The target is the Archease domain-containing protein from Thermoanaerobaculum.

Target sequence: MGAVRFRQLPHTADVRLAVYGQNEEELMRHLALGIGHLVLGRTPQGPPKSSHHFPLPQDDLAARLVRVGNEVVFWLFAKGQVTVDVRLEGQDAELHLRPLSPRSTPHFEIKAVTFHALRPQARGKGGLAAVLTLDL

Starting minibinder sequence: MTPKQRQRRAKFEQSMRTRIEYARESGLDPEIIRRIRERGLEEAANALERSVYAIILEAQQELFRAVREAKRRRAAAAQ

This is the structural model for those sequences.
């Protein structure tokens, strides 16, 4: 092969979202709010209008985070429902949802929340942290 | 099928139910939906737990791509 005259610079179609919480439920709630904030430019808020109950995997926190994140993404982009809270019930989760306001238009689309480099960590004076990679 | 395989298939089905319904409501070709679902069910039956959730993620991405492609084709045909 001859001399290289140009090359495509690495670019990422990915976004990284760091989330923190004092427990698993708060971590999941902050993940959901963070996804909404990232996409809409403001943190979702307001009383819920509906809810959606779904099972979580029983293995590790990483798998549970990915499951919740992907449910949030699905309801936002496929069903037009913004997540304003997440509650945990045993090994299940419940999204608390509101319709996406006509004034709130997603700035971009998220295809998935991935397992890439996902290592949930305990933080010093309590709590949990995780960095999730979002595929665009 | 073994008890573990049945459990893994059940997890796939439960996690995919609303996504498949979205694809149907969006007018995606039922044959495309069937192929994606059957591939995922077969893979899930043989997978470890974490791998099942990776299979669900891949299937979700595939359904979203197919729905968006179908919507683009309908929009172009309307012009």
């Amino acid at each position: 092969m001859g001399a290289v005259r140009f090359r495509q610079l690495p670019h990422t179609a990915d976004v990284r979202l760091a989330v923190y919480g004092q427990n698993e439920e708060e971590l999941m709630r902050h993940l959901a709010l963070g996804i909404g904030h990232l996409v809409l430019g403001r943190t979702p808020q307001g009383p819920p209008k509906s809810s959606h109950h779904f099972p979580l995997p029983q293995d590790d926190l990483a798998a549970r985070l990915v499951r919740v994140g992907n449910e949030v993404v699905f309801w936002l982009f496929a069903k037009g429902q913004v997540t304003v809270d997440v509650r945990l019930e045993g090994q299940d989760a419940e999204l608390h949802l509101r319709p996406l306001s006509p004034r709130s238009t997603p700035h971009f689309e998220i295809k998935a929340v991935t397992f890439h480099a996902l290592r949930p960590q305990a933080r010093g004076k309590g709590g949990l942290a995780a960095v999730l990679t979002l595929d665009l | 099928m073994t008890p573990k395989q049945r459990q893994r298939r059940a997890k796939f089905e439960q996690s995919m139910r609303t996504r498949i319904e979205y694809a149907r409501e969006s007018g995606l070709d039922p044959e495309i939906i069937r192929r994606i679902r059957e591939r995922g069910l077969e893979e899930a039956a043989n997978a470890l737990e974490r791998s099942v959730y990776a299979i669900i993620l891949e299937a979700q991405q595939e359904l979203f791509r197919a729905v968006r492609e179908a919507k683009r084709r309908r929009a172009a045909a309307a012009q």

Every structure and binding outcome here is a computed prediction, and nothing has been measured.

What does Ser15Asn + Arg19Glu do in the binder's first helix?

Result: Computed binding goes down sharply, and the candidate cannot be placed reliably. Binder Ser15 only grazes target Arg67, while Arg19 forms a salt bridge with target Glu71, hydrogen-bonds to the Asn70 backbone and rests on Phe74. A glutamate would probably repel Glu71, though the two substitutions are not separated.

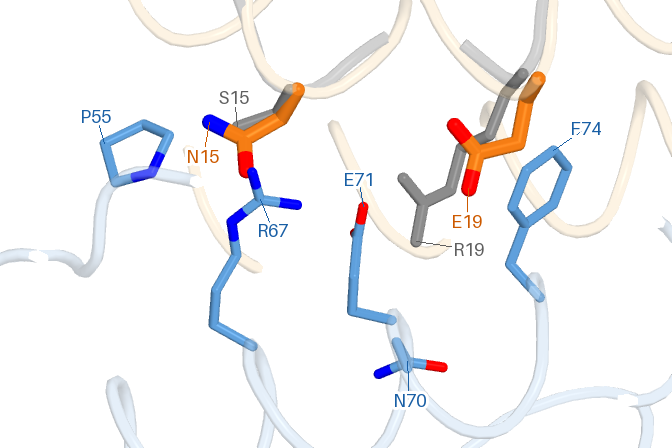
Ser15Asn + Arg19Glu overlaid on the earlier pose, with old side chains in gray, new ones in orange, and target Pro55, Arg67, Asn70, Glu71 and Phe74 in blue. Each close-up shows one of several predicted models, with close polar atoms joined by dashes; the text goes by what most predictions agree on, which may be fewer bonds.

How does Arg68Pro fare in the binder's third helix?

Result: It ranks far lower than the template, the best design so far. Proline cannot replace the arginine's salt bridge to target Glu109 and, lacking a backbone amide hydrogen, may disturb the helix. No dependable complex emerges.

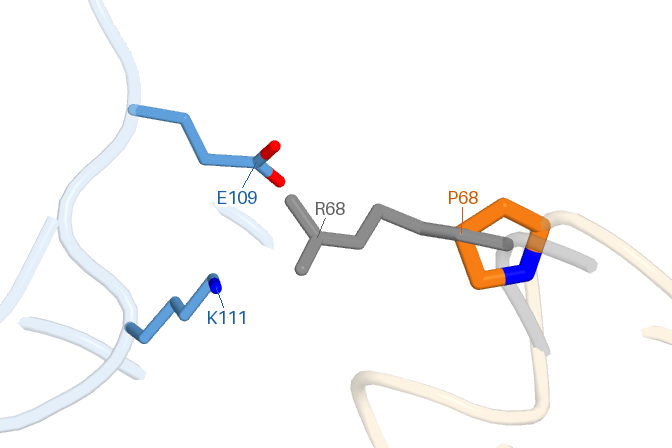
Arg68Pro overlaid on the earlier pose, beside target Glu109 and Lys111.

What happens with Arg19Met + Arg50Met?

Result: The pair is predicted to weaken binding greatly, leaving the binder's placement uncertain. Binder Arg50, in the third helix, only brushes target Asp59. The likelier cost is at position 19, where methionine offers target Glu71 neither a charge nor a hydrogen bond, but either substitution could contribute.

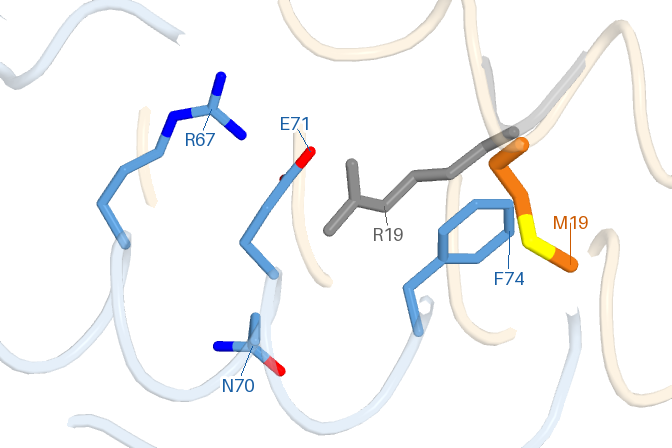
Arg19Met overlaid on the earlier pose, near target Arg67, Asn70, Glu71 and Phe74.

Where does Glu25Gly + Glu49Tyr rank?

Result: Far lower, with no reliable docking. Binder Glu49, in the third helix, hardly reaches target Asp59, whereas Glu25, in the first, pairs with target Lys79. Glycine removes that charge and tends to loosen helices, which may account for part of the loss.

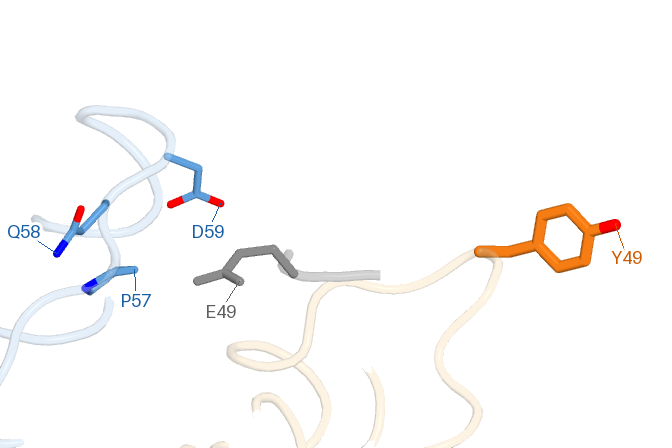
Glu49Tyr overlaid on the earlier pose, near target Pro57, Gln58 and Asp59.

What is the effect of Arg19Tyr?

Result: It is predicted to strengthen binding greatly and becomes the template. Tyrosine trades the salt bridge with target Glu71 for a hydrogen bond and still lies against Phe74, while giving up the Asn70 backbone bond. It also removes a positive charge beside target Arg67, so the gain plausibly comes from satisfying Glu71 without that repulsion.

The pose shifts too. Binder Arg50 meets target Asp59, and binder Tyr53 contacts target Leu56 and hydrogen-bonds to its backbone. Binder Thr18 and Gln61 ease away from target Phe74 and Ala112, respectively.

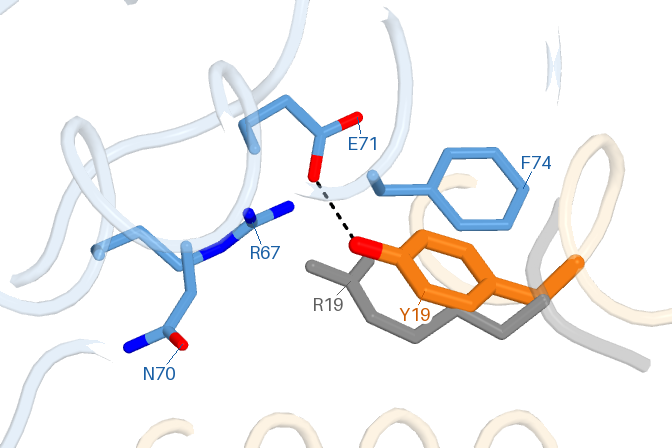
Arg19Tyr with target Arg67, Asn70, Glu71 and Phe74.

How does Thr18Trp + Arg68Glu compare with this template?

Result: It is far inferior by the score and has no trustworthy pose. Binder Arg68 pairs with target Glu109 and hydrogen-bonds to the backbone of Ile110 and Lys111, roles glutamate cannot fill. In the first helix, Thr18 skims target His52, Glu71, Phe74, Trp75 and Lys79, a space tryptophan may overfill.

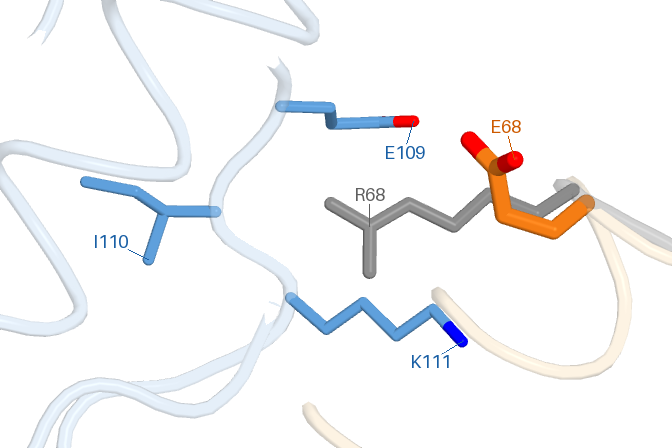
Arg68Glu overlaid on the earlier pose, beside target Glu109, Ile110 and Lys111.

What does removing a hydroxyl with Tyr53Phe do?

Result: Computed binding goes down. The ring keeps target Pro57 and picks up Ala63, Arg67 and Phe115, but loses its contact and backbone hydrogen bond with Leu56. Binder Arg50 also leaves target Asp59, and binder Arg68 loses its bonds to the target backbone. Here the new packing apparently fails to compensate.

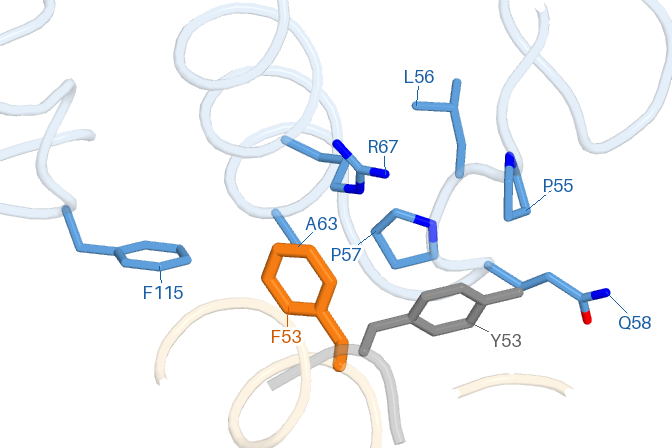
Tyr53Phe with target Pro55, Leu56, Pro57, Gln58, Ala63, Arg67 and Phe115.

What comes of Tyr19Trp + Phe64Leu?

Result: The combination is predicted to be strongly deleterious, and the complex is unresolved. Both original residues lean on target Phe74, with Tyr19 also bonding to target Glu71 and Phe64 reaching target Ala78 from the third helix. Reshaping both may spoil the fit, but neither can be blamed alone.

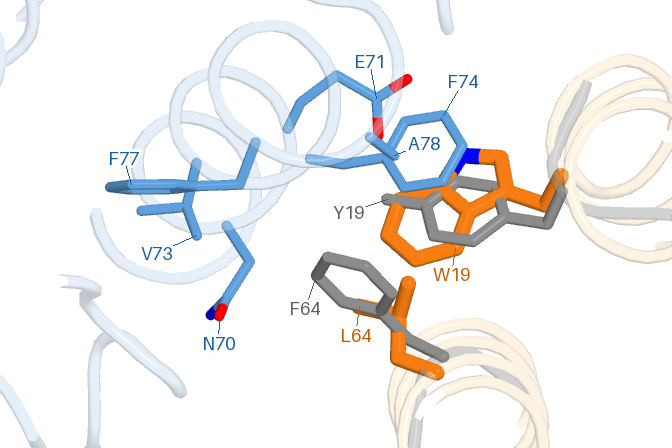
Tyr19Trp + Phe64Leu overlaid on the earlier pose, with target residues including Glu71, Phe74 and Ala78.

How does Lys11Leu + Tyr53Phe fare?

Result: This candidate ranks far higher, and both substitutions enter the template. Binder Lys11, in the first helix, has no stable partner, but leucine settles against the nonpolar ring of target Pro55. Binder Phe53 now spans target Pro55, Leu56, Pro57 and Arg67. Binder Ser15 and Gln60 gain hydrogen bonds to target Arg67 and Glu71, respectively. Since Tyr53Phe alone ranks lower on the same template, Lys11Leu makes the difference, at least alongside Phe53, perhaps by completing a hydrophobic patch.

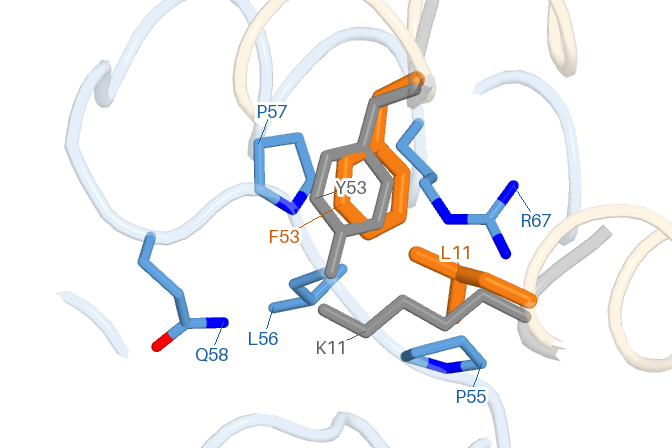
Lys11Leu + Tyr53Phe with target Pro55, Leu56, Pro57, Gln58 and Arg67.

What follows from Ser15Pro + Glu25Gln?

Result: Predicted binding weakens greatly. Proline loses the serine's hydrogen bond to target Arg67, and neutral glutamine loses the salt bridge to target Lys79. Binder Gln60 also releases target Glu71. New contacts, including a hydrogen bond from binder Tyr19 to target Arg67, seem insufficient to replace these polar links.

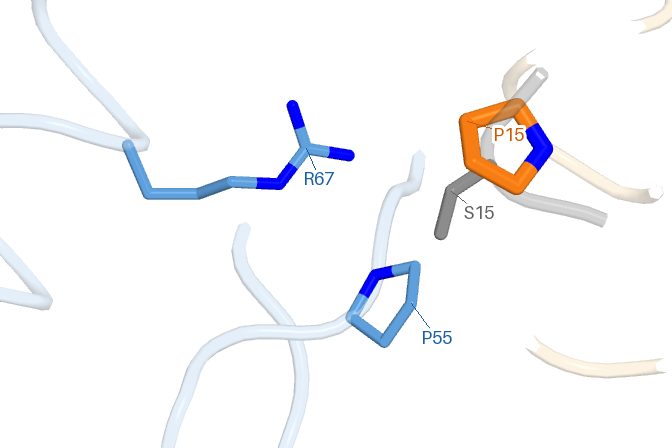
Ser15Pro with target Pro55 and Arg67.

Where does Gln14Glu + Tyr19Arg land?

Result: It ranks far below the template. In the first helix, Glu14 keeps the contact with target Pro55 but sits near target Asp92. Binder Arg19 regains its salt bridge to target Glu71, along with its proximity to Arg67. Both substitutions thus bring like charges together, a plausible penalty, and the hydrogen bonds from binder Ser15 and Gln60 disappear.

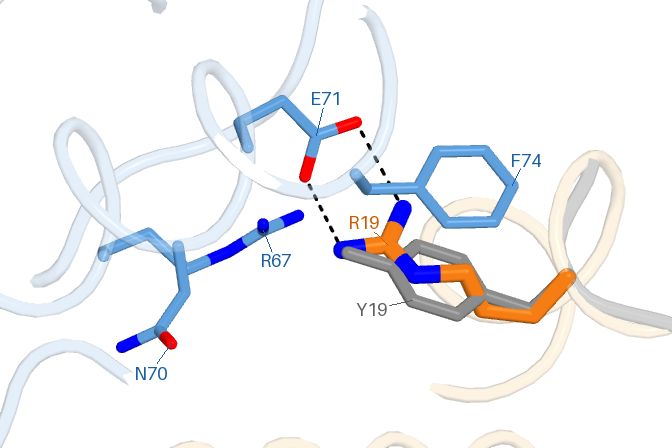
Tyr19Arg with target Arg67, Asn70, Glu71 and Phe74.

What does Arg17Ala do in the first helix?

Result: It is predicted to be neutral, and the template keeps Arg17. Neither side chain engages the target consistently, which probably explains the tolerance. Some contacts shift elsewhere with little net effect.

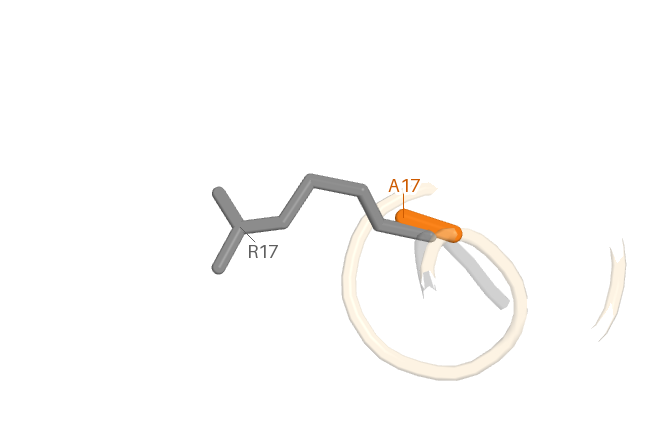
Arg17Ala, with no target residue close enough to draw.

How does Glu25Tyr compare?

Result: Computed binding falls steeply, and the binder finds no convincing position. Tyrosine cannot form the glutamate's salt bridge with target Lys79. This single substitution suggests that the negative charge matters, consistent with the candidates carrying glycine or glutamine here.

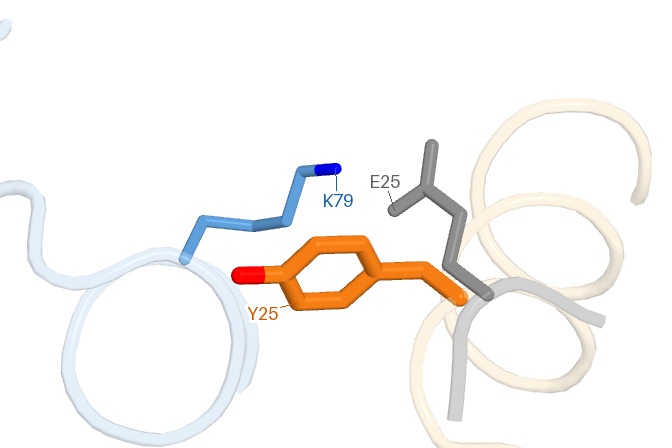
Glu25Tyr overlaid on the earlier pose, beside target Lys79.

What happens with Thr18Pro + Phe64Leu?

Result: The pair is predicted to be beneficial, and both are carried forward. Binder Thr18 contacts target Trp75, while proline lies against both Trp75 and Phe74. Binder Leu64 keeps target Phe74 but gives up Ala78, and the hydrogen bond from binder Gln60 goes. Proline often strains a helix, yet its ring suits aromatic neighbors, which may outweigh that cost. Neither substitution is tested alone, so the credit stays with the pair.

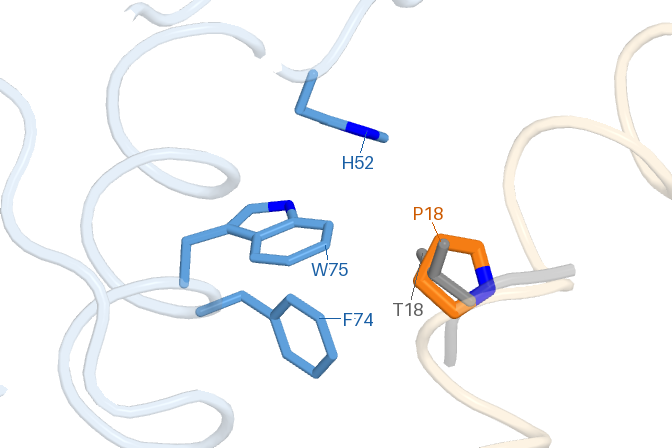
Thr18Pro with target His52, Phe74 and Trp75.

What is the effect of Glu49Met + Arg68Lys?

Result: The candidate is inferior by the score. Binder position 49 has no lasting contact either way. Arg68 rests against target Lys111, whereas lysine forms a salt bridge with target Glu109 but brings its charge close to Lys111. That repulsion may contribute, as may the lost contact between binder Phe53 and target Arg67.

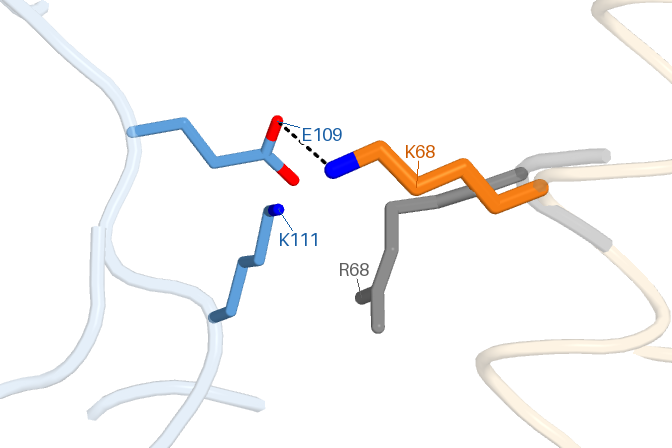
Arg68Lys with target Glu109 and Lys111.

How does Tyr22His + Phe53Glu fare?

Result: It is predicted to weaken binding substantially. In the first helix, histidine preserves the tyrosine's contacts with target Phe74 and Ala78. Binder Glu53, however, retains only target Pro57, losing Pro55, Leu56 and Arg67. A carboxylate probably suits this largely nonpolar patch poorly, although histidine may carry its own cost.

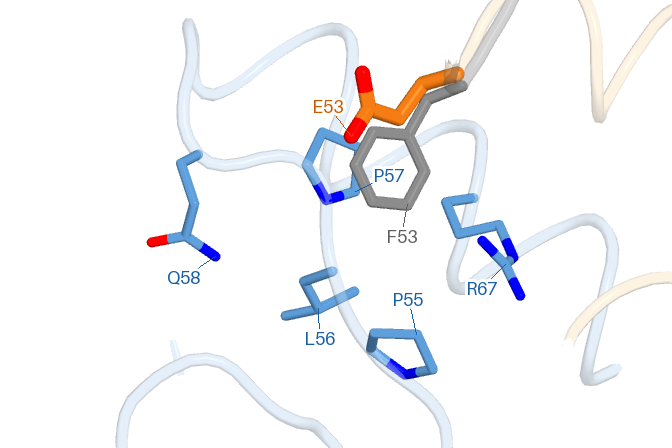
Phe53Glu with target Pro55, Leu56, Pro57, Gln58 and Arg67.

Where does Arg50Lys rank?

Result: About level with the template, which stays as it is. Arginine makes only glancing contact with target Asp59, and lysine has no regular partner, so little appears to be at stake.

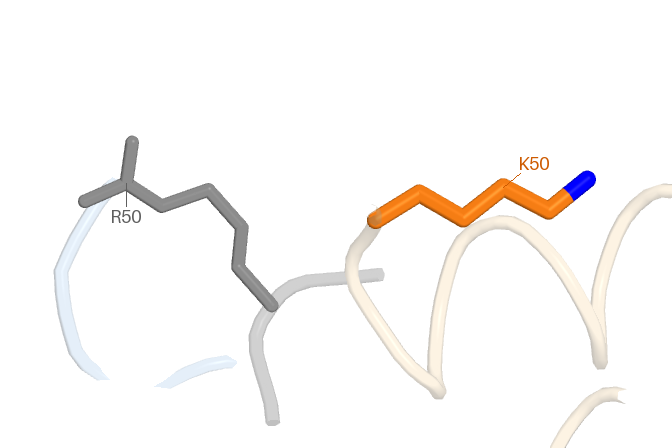
Arg50Lys with the old binder overlaid on the new pose and no target residue near enough to draw.

What does Glu49Gln do?

Result: Computed binding is essentially unchanged, and the template keeps Glu49. Neither residue holds on to the target, suggesting that this charge is dispensable.

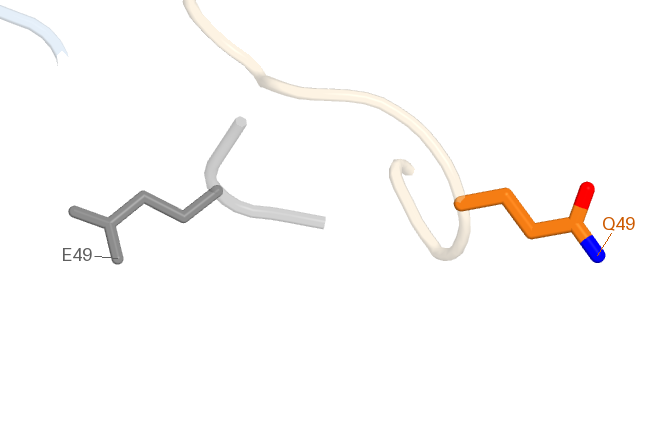
Glu49Gln with the old binder overlaid on the new pose and no target residue within drawing range.

The best design overall carries Lys11Leu + Thr18Pro + Arg19Tyr + Tyr53Phe + Phe64Leu. It ranks far higher than the starting binder, and its interface is predicted with confidence.

Final sequence: MTPKQRQRRALFEQSMRPYIEYARESGLDPEIIRRIRERGLEEAANALERSVFAIILEAQQELLRAVREAKRRRAAAAQ

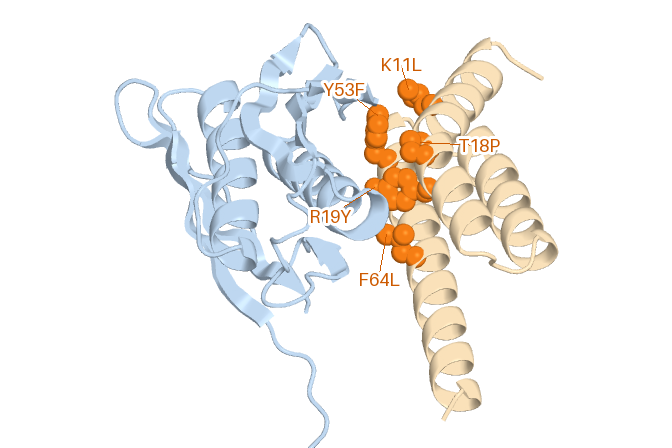
The final complex, with the target in pale blue, the binder in pale orange and side chains that differ from the start as orange spheres.

The predictions favor a binder whose first and third helices cover two largely nonpolar patches. Around target Pro55, Leu56 and Pro57, they favor binder Leu11 together with Phe53, with Gln14 alongside. Without that leucine, tyrosine ranks higher at position 53. Around target Phe74, Trp75 and Ala78, they favor rings and hydrophobic side chains: binder Pro18, Tyr19, Tyr22 and Leu64. Tyrosine at 19 stands out as an uncharged residue that also hydrogen-bonds to target Glu71.

Polar contacts complete the modelled interface. Binder Ser15 bonds to target Arg67, and binder Glu21 and Glu25 pair with target Lys79. Binder Leu57 meets target Asn70, and binder Arg68 lies against target Lys111. Every candidate replacing Ser15, Glu25 or Arg68 ranks lower, though often with a second substitution, while binder positions 17, 49 and 50 tolerate the single changes tried.

The predictions argue against placing like charges near target Arg67, Glu71 or Glu109, putting an acid at binder position 53, or removing the one at 25. Proline depends on its setting: it appears in the best design where it meets aromatic rings, and in far lower-ranking candidates where it displaces a hydrogen bond or salt bridge.